A nanobody on an acidic helix: a walk through one computed design run

The most distinctive residue of this site is a glutamate on an exposed target helix. In the starting model, side chains from all three binding loops of the nanobody gather around it. More acidic residues lie along the same helix, so the site is strongly negative, but greasy patches sit close by. A good binder has to satisfy both.

The target is a DUF7587 domain-containing protein; DUF stands for "domain of unknown function". The binder is a nanobody, a single antibody domain that grips mainly through three loops, CDR1, CDR2 and CDR3. Nothing here was tested in the laboratory: the structures and every change in affinity are a model's predictions, and whether any of these proteins really binds is unknown. Residues are numbered sequentially along each chain, not by an antibody scheme.

Target sequence: MAEYGYRYRYFYRVEDEHSQAVTTPGKGISAAGRAGINLGATYGNQAEELRWNLQNHLDWSSNYESPFISAYDDEDVAFSIAEGRKEKLGRQHVTVTKIDVSKVHGQVEFRELRPLAERLGIWIPDKAYHNSEREWIFLHDIPDEAVVGVVEF
Starting nanobody: QVQLQESGGGLVQPGGSLRLSCTASESISSFYLMGWYRQISGKERELVARIFRADGLEDYSDSVKGRFTITRDNTKNTVYLQMNSLKRGDTAVYYCNARRASDNTVENIWGQGTQVTVSS

In silico complex, binder last:
């Protein structure tokens, strides 16, 4: 718990009707895919699996079911993304979900995106690059107990 | 209730400049987004410029980019719109807008508007 500090305690997920990962009341947030991933992998087949899945997560493939859930460590960044989805992309159902990882009793796995991408030699596409500074990825699920607020845009 | 007070509108010649001000009745740090919209007679209200509380995040409509600049002064509780190289097509009522999260939704607050007329 001490390693999470106040800087890494809160995360903010932007979701719209095109998002793969889905927030369900009473069930938390679930990724579309379930590939077995070791987020800590540094070499070998596990690292190649991680690299491939993260690379495809960032590439917005419509045929790819990502095992990851993207979130941001800054509320104002999340709000700016939500506003852009409404006004620039015409999304009709945009939410920002506040996540408090200190409320998880079990395990939740997450990593900061840019250091992870650098370690894996992954190039972040231009469309995703601006927002990636504050972006974190979570593996598979964020438990309902960590969902502490939702703002509808 | 939060109030937004616009000032600085008026009559100006083409090529001239005006600065609009929007002062909030509360600290503007409570709004994640402030901006200016305009309504040209016979058209729908359209975005002119907006500034997020997050540093370095500003949006401009294509029609004003390079001519208008939005800035924020937290110490004066005020957002400014510097309008340079004004054109007759910029004639409109300009509205200040502020947004904040409140009770699971976005609270959207509007000023009463200020008239800008560009005419020779």
């Amino acid at each position: 718990m001490a390693e999470y500090g106040y800087r890494y305690r809160y995360f903010y997920r932007v979701e719209d009707e095109h998002s793969q990962a889905v927030t369900t009341p009473g069930k938390g947030i679930s990724a579309a895919g379930r590939a077995g991933i070791n987020l800590g992998a540094t070499y070998g087949n596990q690292a190649e699996e991680l690299r491939w899945n993260l690379q495809n997560h960032l590439d917005w493939s419509s045929n790819y079911e990502s095992p990851f859930i993207s979130a941001y460590d800054d509320e104002d960044v999340a709000f700016s993304i939500a506003e852009g989805r409404k006004e620039k992309l015409g999304r009709q159902h945009v939410t920002v979900t506040k996540i408090d990882v200190s409320k998880v009793h079990g395990q939740v796995e997450f990593r900061e995106l840019r250091p992870l991408a650098e370690r894996l030699g992954i190039w972040i596409p231009d469309k995703a690059y601006h927002n990636s500074e504050r972006e974190w990825i979570f593996l598979h699920d964020i438990p309902d107990e960590a969902v502490v607020g939702v703002v509808e845009f | 209730q939060v109030q937004l007070q616009e000032s600085g509108g008026g009559l100006v010649q083409p090529g001239g400049s005006l600065r609009l001000s929007c002062t909030a009745s509360e600290s503007i740090s409570s709004f994640y987004l402030m901006g200016w919209y305009r309504q040209i007679s016979g058209k729908e209200r359209e975005l002119v410029a907006r500034i997020f509380r997050a540093d370095g995040l500003e949006d401009y409509s294509d029609s004003v980019k390079g001519r208008f600049t939005i800035t924020r002064d937290n110490t004066k509780n005020t957002v400014y719109l510097q309008m340079n190289s004004l054109k007759r097509g910029d004639t409109a009522v300009y509205y200040c807008n502020a947004r904040r999260a409140s009770d699971n939704t976005v609270e959207n607050i509007w000023g009463q508007g200020t008239q800008v007329t560009v005419s020779s």

The central glutamate is Glu83 of the target. In the starting model, the binder's Tyr32 and Leu33 (CDR1), Phe52 (CDR2) and Arg99 (CDR3) all packed against it. Tyr32 also hydrogen-bonded to it, and Arg50 (CDR2) and Arg99 formed salt bridges, pairings of opposite charge, with both Glu83 and Glu87. At one end of the helix, binder Arg53 paired with target Asp76; at the other, binder Asp59 paired with target Lys88. CDR3 ran beside the target's last residues, where the backbone of Asn104 hydrogen-bonded to the backbone of Glu152 and Val106 packed on Phe153. Each step below was built on the working design, the best version so far.

Step 1 tried R53N/A54T in CDR2. The pair was expected to reduce affinity sharply, so the working design stayed as it was. Arg53 had packed on target Asp76 and formed a salt bridge with it, while Ala54 touched the same residue. The model could not place the variant with confidence, so its new contacts cannot be read. A likely reason is charge: asparagine is neutral and cannot replace arginine's salt bridge.

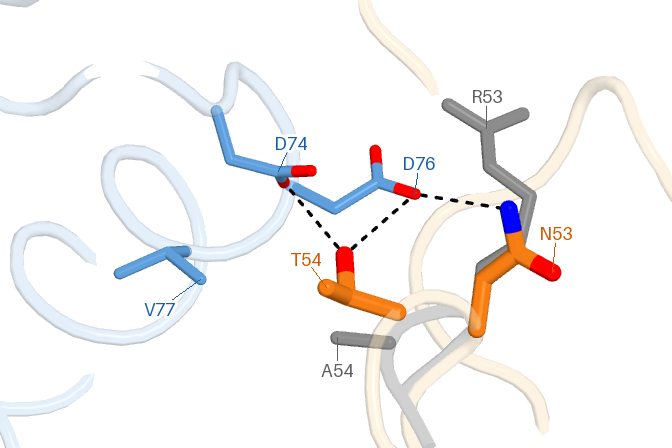
Close-up of R53N and A54T, with the old side chains in gray, the new ones in orange and target residues Asp76, Val77 and Asp74 in blue. In every panel, a dashed line is a polar contact in that particular model; some don't hold up in repeat predictions, and the text doesn't count them.

Step 2 combined Y32W in CDR1 with R99N in CDR3. A large loss of affinity was predicted, and neither mutation was kept. Tyr32 had packed on target Phe79, Glu83 and Phe153 and hydrogen-bonded to Glu83; Arg99 had paired with Glu83 and Glu87. No trustworthy placement came out for the variant. Asparagine is shorter than arginine and uncharged, which probably hurt beside two glutamates, but the step cannot separate that from the effect of the tryptophan.

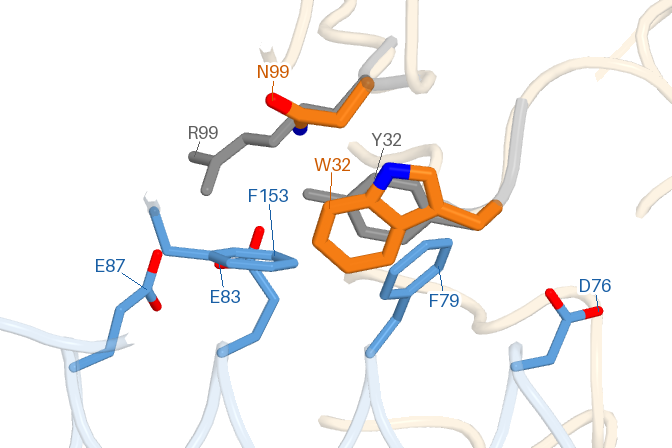
Close-up of Y32W and R99N laid onto the earlier design's pose, with target residues Asp76, Phe79, Glu83, Glu87 and Phe153.

Step 3 brought together F52L/D59E/R99F. Affinity was again expected to fall steeply, and the working design was unchanged. Phe52 had packed on target Ser80 and Glu83, Asp59 had paired with Lys88, and Arg99 had paired with the two glutamates. The variant's pose was too uncertain to show what replaced these contacts. D59E keeps its negative charge, whereas R99F puts a neutral ring where a positive charge had been, a plausible source of the trouble that this trio cannot prove.

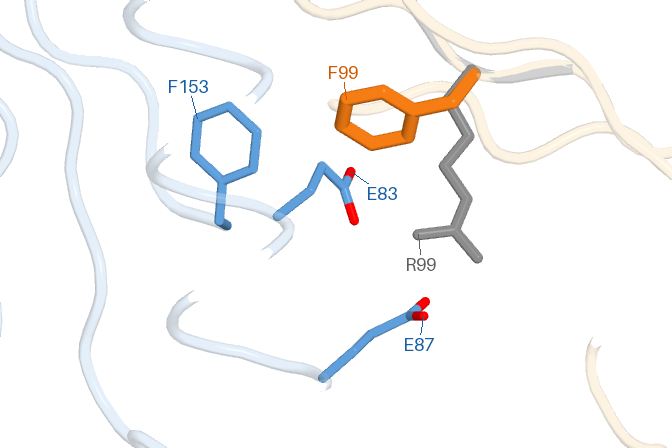
Close-up of R99F laid onto the earlier design's pose, with target residues Glu83, Glu87 and Phe153.

Step 4 tested R53G/R99N/N104T. The prediction was a severe reduction in affinity, and all three were dropped. Two of these mutations removed arginines that had paired with target acids, Arg53 with Asp76 and Arg99 with Glu83 and Glu87. The third changed a residue whose bond to Glu152 ran backbone to backbone, so it did not depend directly on the asparagine side chain. The model again gave no reliable pose, and the loss of two positive charges is the simplest inference.

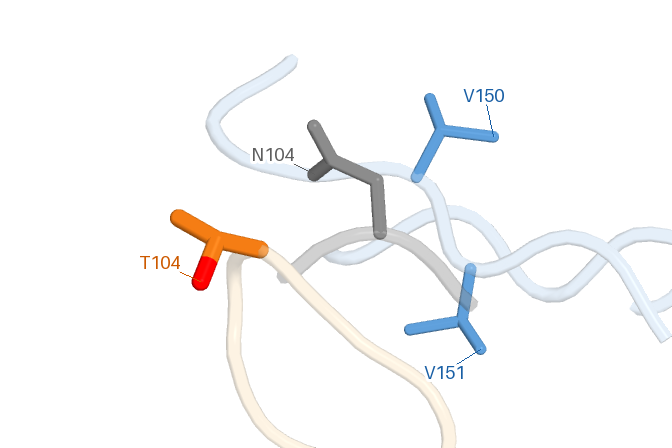
Close-up of N104T laid onto the earlier design's pose, with target residues Val150 and Val151.

Step 5 paired R50Y in CDR2 with R99K in CDR3. This too was expected to reduce affinity by a wide margin, and the working design stood. Both arginines had formed salt bridges with Glu83 and Glu87. Lysine keeps the positive charge at position 99, while tyrosine swaps a flexible charged chain for a bulky ring at position 50. That ring may have fitted poorly, but the binding pose was not resolved with confidence, and the two effects cannot be told apart.

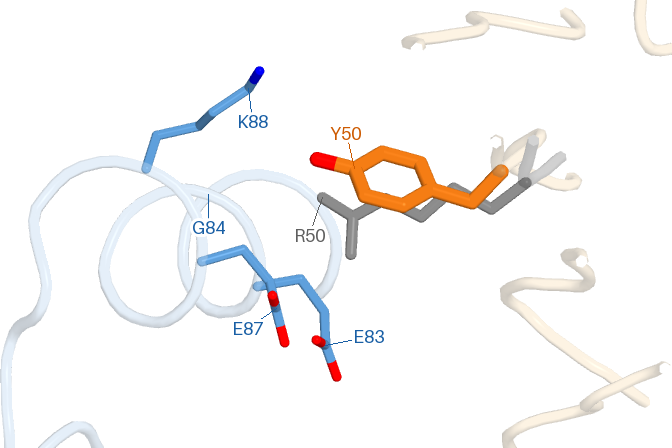
Close-up of R50Y, with target residues Glu83, Gly84, Glu87 and Lys88.

Step 6 tried F52I in CDR2 with T105N in CDR3. Affinity was predicted to drop heavily, so neither went forward. Phe52 had lain against target Ser80 and Glu83, while Thr105 made only slight contact with Val151 and Glu152. Isoleucine is greasy but lacks phenylalanine's broad, flat ring, which may be what this spot needs. With the variant's placement in doubt, that remains an inference.

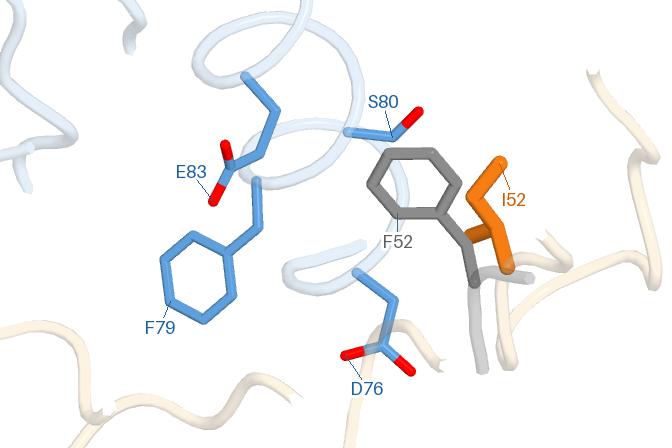
Close-up of F52I, with target residues Asp76, Phe79, Ser80 and Glu83.

Step 7 introduced F52R/R53F, which exchanged the two neighboring side chains. The swap was expected to cut affinity drastically, and the original order was retained. Phe52 had packed on Ser80 and Glu83, and Arg53 had paired with Asp76. No dependable pose emerged for the swapped pair. Since both side chains were still present, their positions seem to matter: phenylalanine at 53 cannot offer Asp76 a charge.

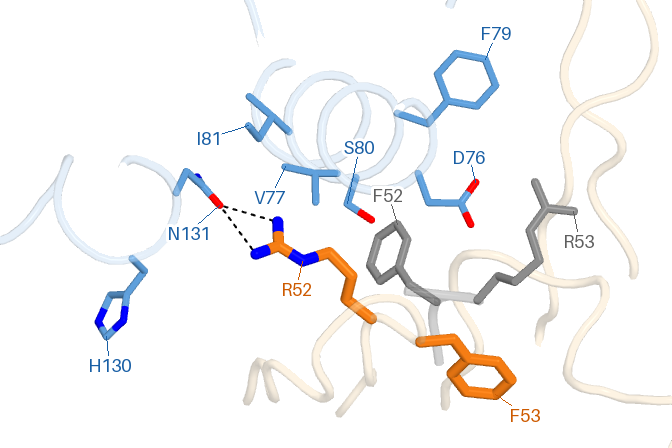
Close-up of F52R and R53F, with target residues Asp76, Val77, Phe79, Ser80, Ile81, His130 and Asn131.

Step 8 combined A54L in CDR2 with N104R/T105Y in CDR3. Affinity was expected to improve, and all three mutations entered the working design. Ala54 had touched only target Asp76; Leu54 reached Val77 as well. Arg104 kept the backbone bond to Glu152, Tyr105 still made only slight contact, and the backbone of Val106 gained a hydrogen bond to the backbone of Glu152. The larger greasy side chain against Val77 may have helped, though the three mutations were never tested apart.

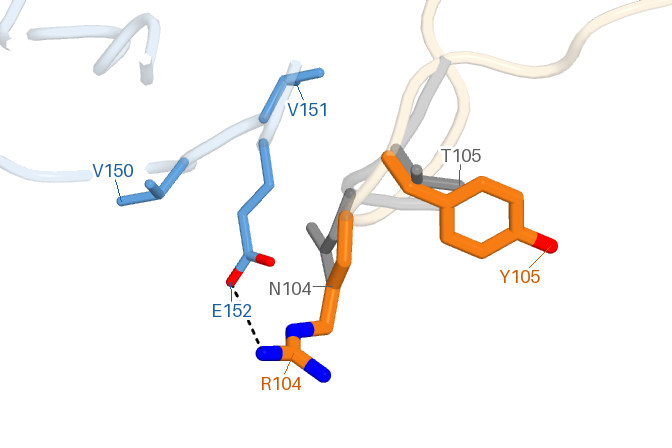
Close-up of N104R and T105Y, with target residues Val150, Val151 and Glu152.

Step 9 tested E58Q in CDR2 with D103G in CDR3. The pair was predicted to enhance affinity and was carried forward. Position 58 had no lasting contact with the target before or after, and position 103 only grazed Val150 and Val151 in both versions. Contacts therefore do not explain the gain. Both mutations did remove a negative charge, which could ease repulsion from an acidic site.

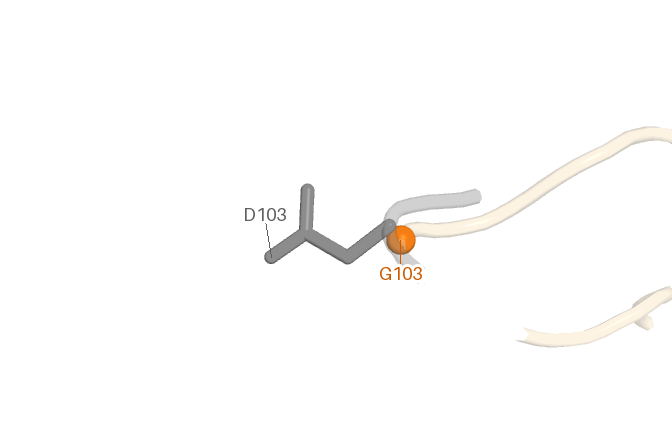
Close-up of D103G, with no target residue close enough to be drawn.

Step 10 tried Y32G/R99Q. A very large loss of affinity was expected, and the working design was left alone. Tyr32 had packed on Phe79, Glu83 and Phe153 and hydrogen-bonded to Glu83, while Arg99 had paired with Glu83. Glycine has no side chain to make such contacts, and glutamine has no charge. Losing both the ring and the charge probably mattered, but the variant could not be placed reliably and the shares are unknown.

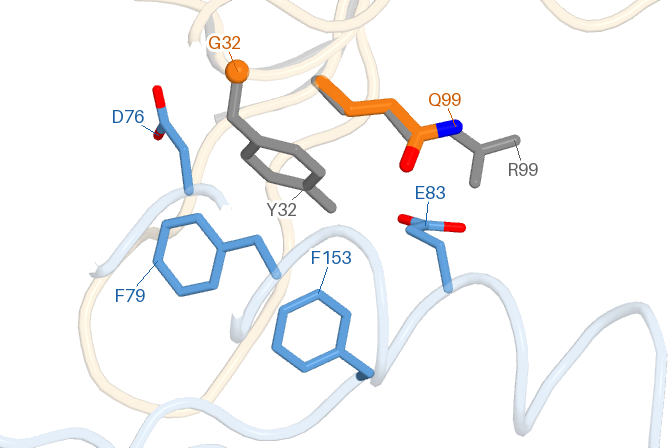
Close-up of Y32G and R99Q laid onto the earlier design's pose, with target residues Asp76, Phe79, Glu83 and Phe153.

Step 11 joined S30N in CDR1 to D55K in CDR2. The model expected this pair to enhance affinity, and both mutations were kept. Neither position held a steady contact with the target, before or after. D55K replaced a negative charge with a positive one, which may suit the acidic surroundings even without a direct partner. The contribution of S30N cannot be judged separately.

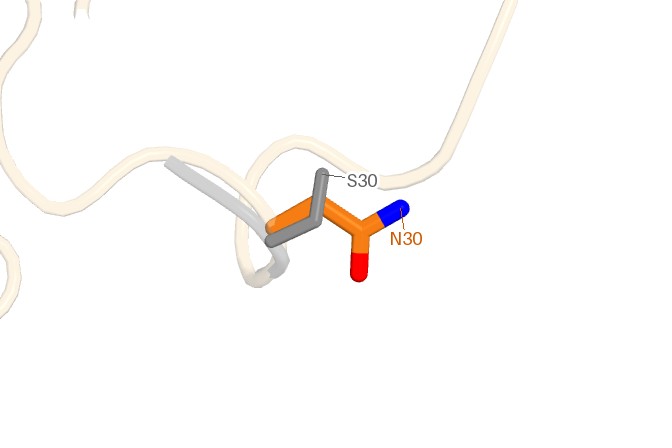
Close-up of S30N, with no target residue close enough to be drawn.

Step 12 put two large rings into CDR2 with L54F/L57W. Affinity was expected to decline, though less severely than in the steepest losses so far, and the leucines stayed. Phe54 kept the contacts with Asp76 and Val77 and added Asp74. Trp57 packed on His130, where Leu57 had only brushed Ser80, and binder Lys55 gained a salt bridge with target Glu133. On contacts alone the variant looks richer, so they do not explain the result.

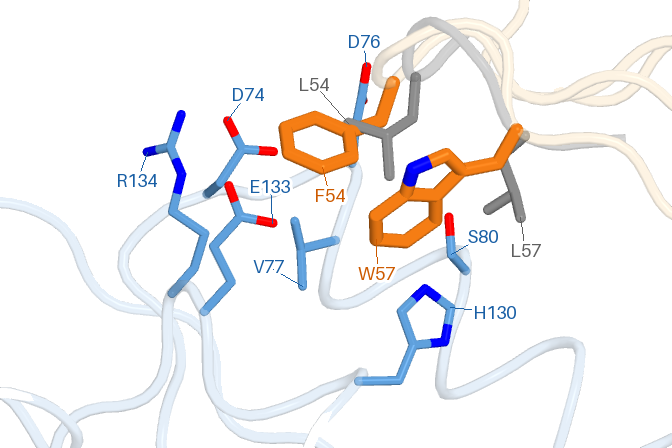
Close-up of L54F and L57W, with target residues Asp74, Asp76, Val77, Ser80, His130, Glu133 and Arg134.

Step 13 tried Y32H/R50K. This was predicted to reduce affinity greatly, and the working design did not change. Here the new contacts could be read. His32 packed on Asp76 and Phe79 but lost Glu83, including the hydrogen bond, and Phe153. Lys50 paired with Glu87, where Arg50 had paired with Glu83. Histidine's smaller ring may not span the surface that tyrosine covered, although the lysine could share the blame.

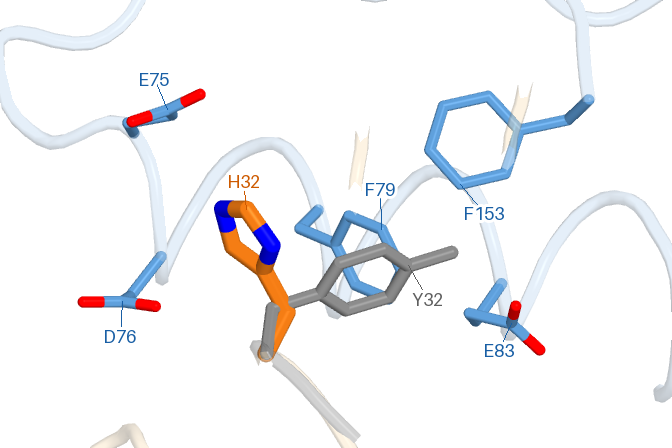
Close-up of Y32H, with target residues Glu75, Asp76, Phe79, Glu83 and Phe153.

Step 14 assembled F52S/R104M/V106A. Affinity was expected to collapse, and none of the three was adopted. Phe52 had packed on Ser80 and Glu83. Arg104 had by now added a salt bridge with Glu152 to its backbone bond, and Val106 had packed on Phe153. All three replacements give something up: serine and alanine are smaller, and methionine has no charge. The uncertain pose does not show which loss counted most.

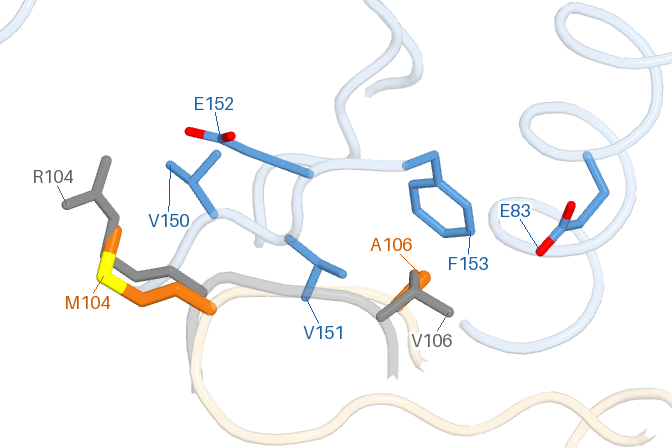
Close-up of R104M and V106A, with target residues Glu83, Val150, Val151, Glu152 and Phe153.

Step 15 tested L33I in CDR1 with G103A in CDR3. The pair was expected to reduce affinity to a moderate degree, and it was set aside. Ile33 still packed on Glu83, and Ala103 still only skimmed Val150 and Val151. The visible change was elsewhere: Arg104 lost its salt bridge with Glu152. That may account for the decline, but nothing shows which mutation caused it.

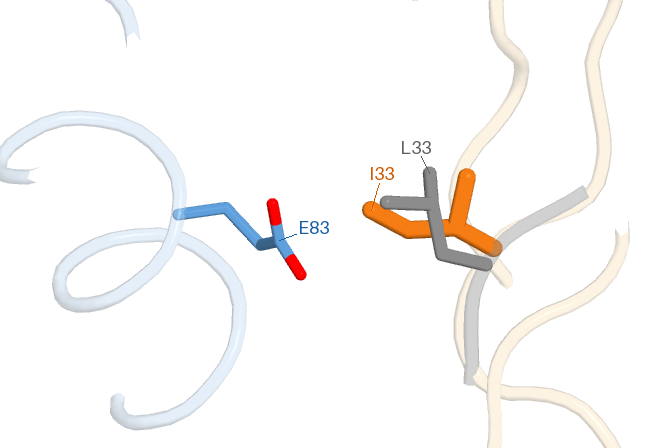
Close-up of L33I, with target residue Glu83.

Step 16 tried D59E/R99K. Affinity was expected to stay about the same, and the working design was retained. Glu59 kept the salt bridge with target Lys88, and Lys99 kept the one with Glu83, though it no longer packed against that residue. Both mutations preserve charge, which probably explains why so little changed.

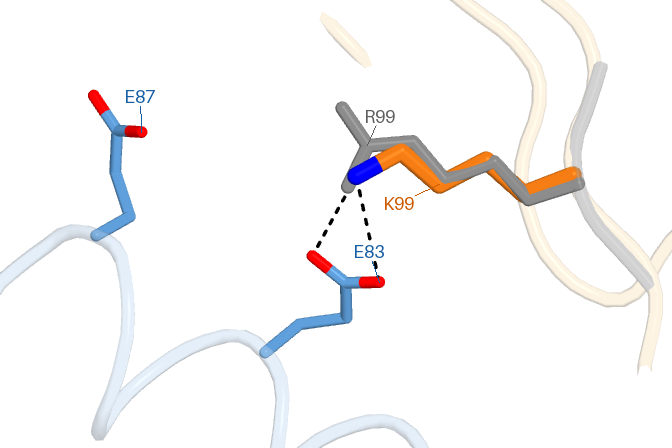
Close-up of R99K, with target residues Glu83 and Glu87.

Step 17 combined R50Q in CDR2 with Y105L in CDR3. No real shift in affinity was predicted, and neither mutation was carried forward. Gln50 lost the salt bridge with Glu83 and held no steady contact, and Leu105 touched Val151 and Glu152 only lightly, where Tyr105 had packed on Glu152. Meanwhile Arg99 gained a salt bridge with Glu87, which may have offset part of the loss.

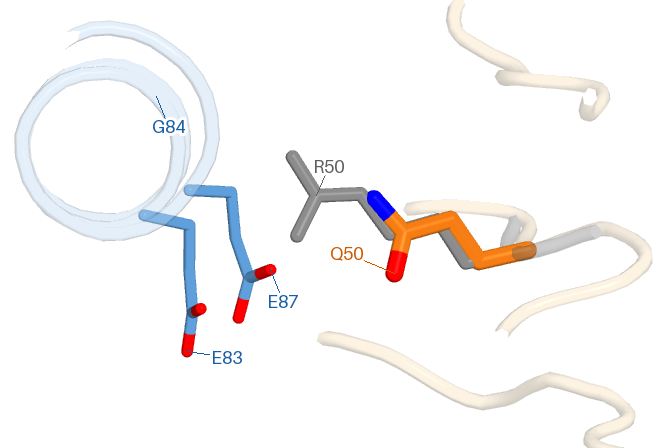
Close-up of R50Q, with target residues Glu83, Gly84 and Glu87.

The best design overall was therefore the one reached at step 11. It carries S30N/A54L/D55K/E58Q/D103G/N104R/T105Y, and its affinity is predicted to be far better than that of the starting nanobody.

Final nanobody: QVQLQESGGGLVQPGGSLRLSCTASESISNFYLMGWYRQISGKERELVARIFRLKGLQDYSDSVKGRFTITRDNTKNTVYLQMNSLKRGDTAVYYCNARRASGRYVENIWGQGTQVTVSS

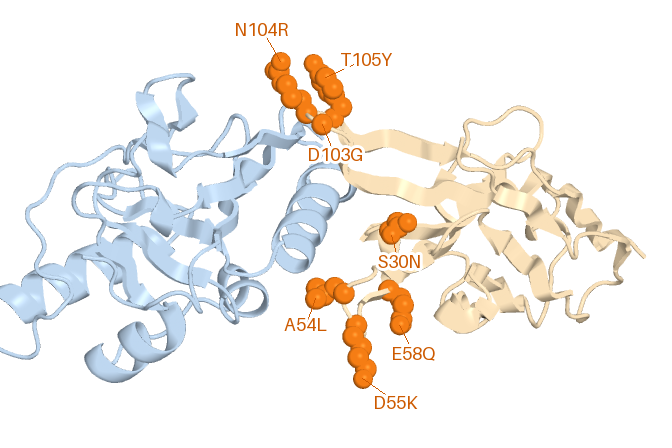
The whole final complex, with the target in pale blue, the binder in pale orange and the side chains that differ from the start as orange spheres.

What does this target want from a binder? The predictions favor positive charge facing the acidic helix, above all at binder positions 53 and 99. Arg53 pairs with Asp76, and every neutral replacement there came with a steep predicted loss. At position 99, the neutral replacements fared just as badly, while lysine was tolerated alongside D59E. Position 50 is less clear: glutamine brought little change alongside Y105L, so a charge there may not be essential.

Between the charges, the site appears to want aromatic rings at two places: Tyr32, which spans Phe79, Glu83 and Phe153, and Phe52, which lies on Ser80 and Glu83. Every substitute tried at either position did badly, but always with other mutations, so the evidence is strong only as a pattern. Position 54 seems to suit a medium-sized greasy side chain such as leucine, next to Asp76 and Val77. Position 59 calls for an acid to meet Lys88, and aspartate and glutamate looked interchangeable there.

Along CDR3, the backbone bonds to Glu152 are worth preserving, with an arginine at 104 to pair with that residue's charge and a valine at 106 to pack on Phe153.

As for what to avoid, the predictions speak against neutral side chains at 53 and 99 and against shrinking the rings at 32 and 52. They also give no support for crowding large rings into 54 and 57 together, even when contacts increase. Finally, spare negative charges at the rim, as at the original 55, 58 and 103, may be better removed, although those gains came from combined mutations and their cause is inferred.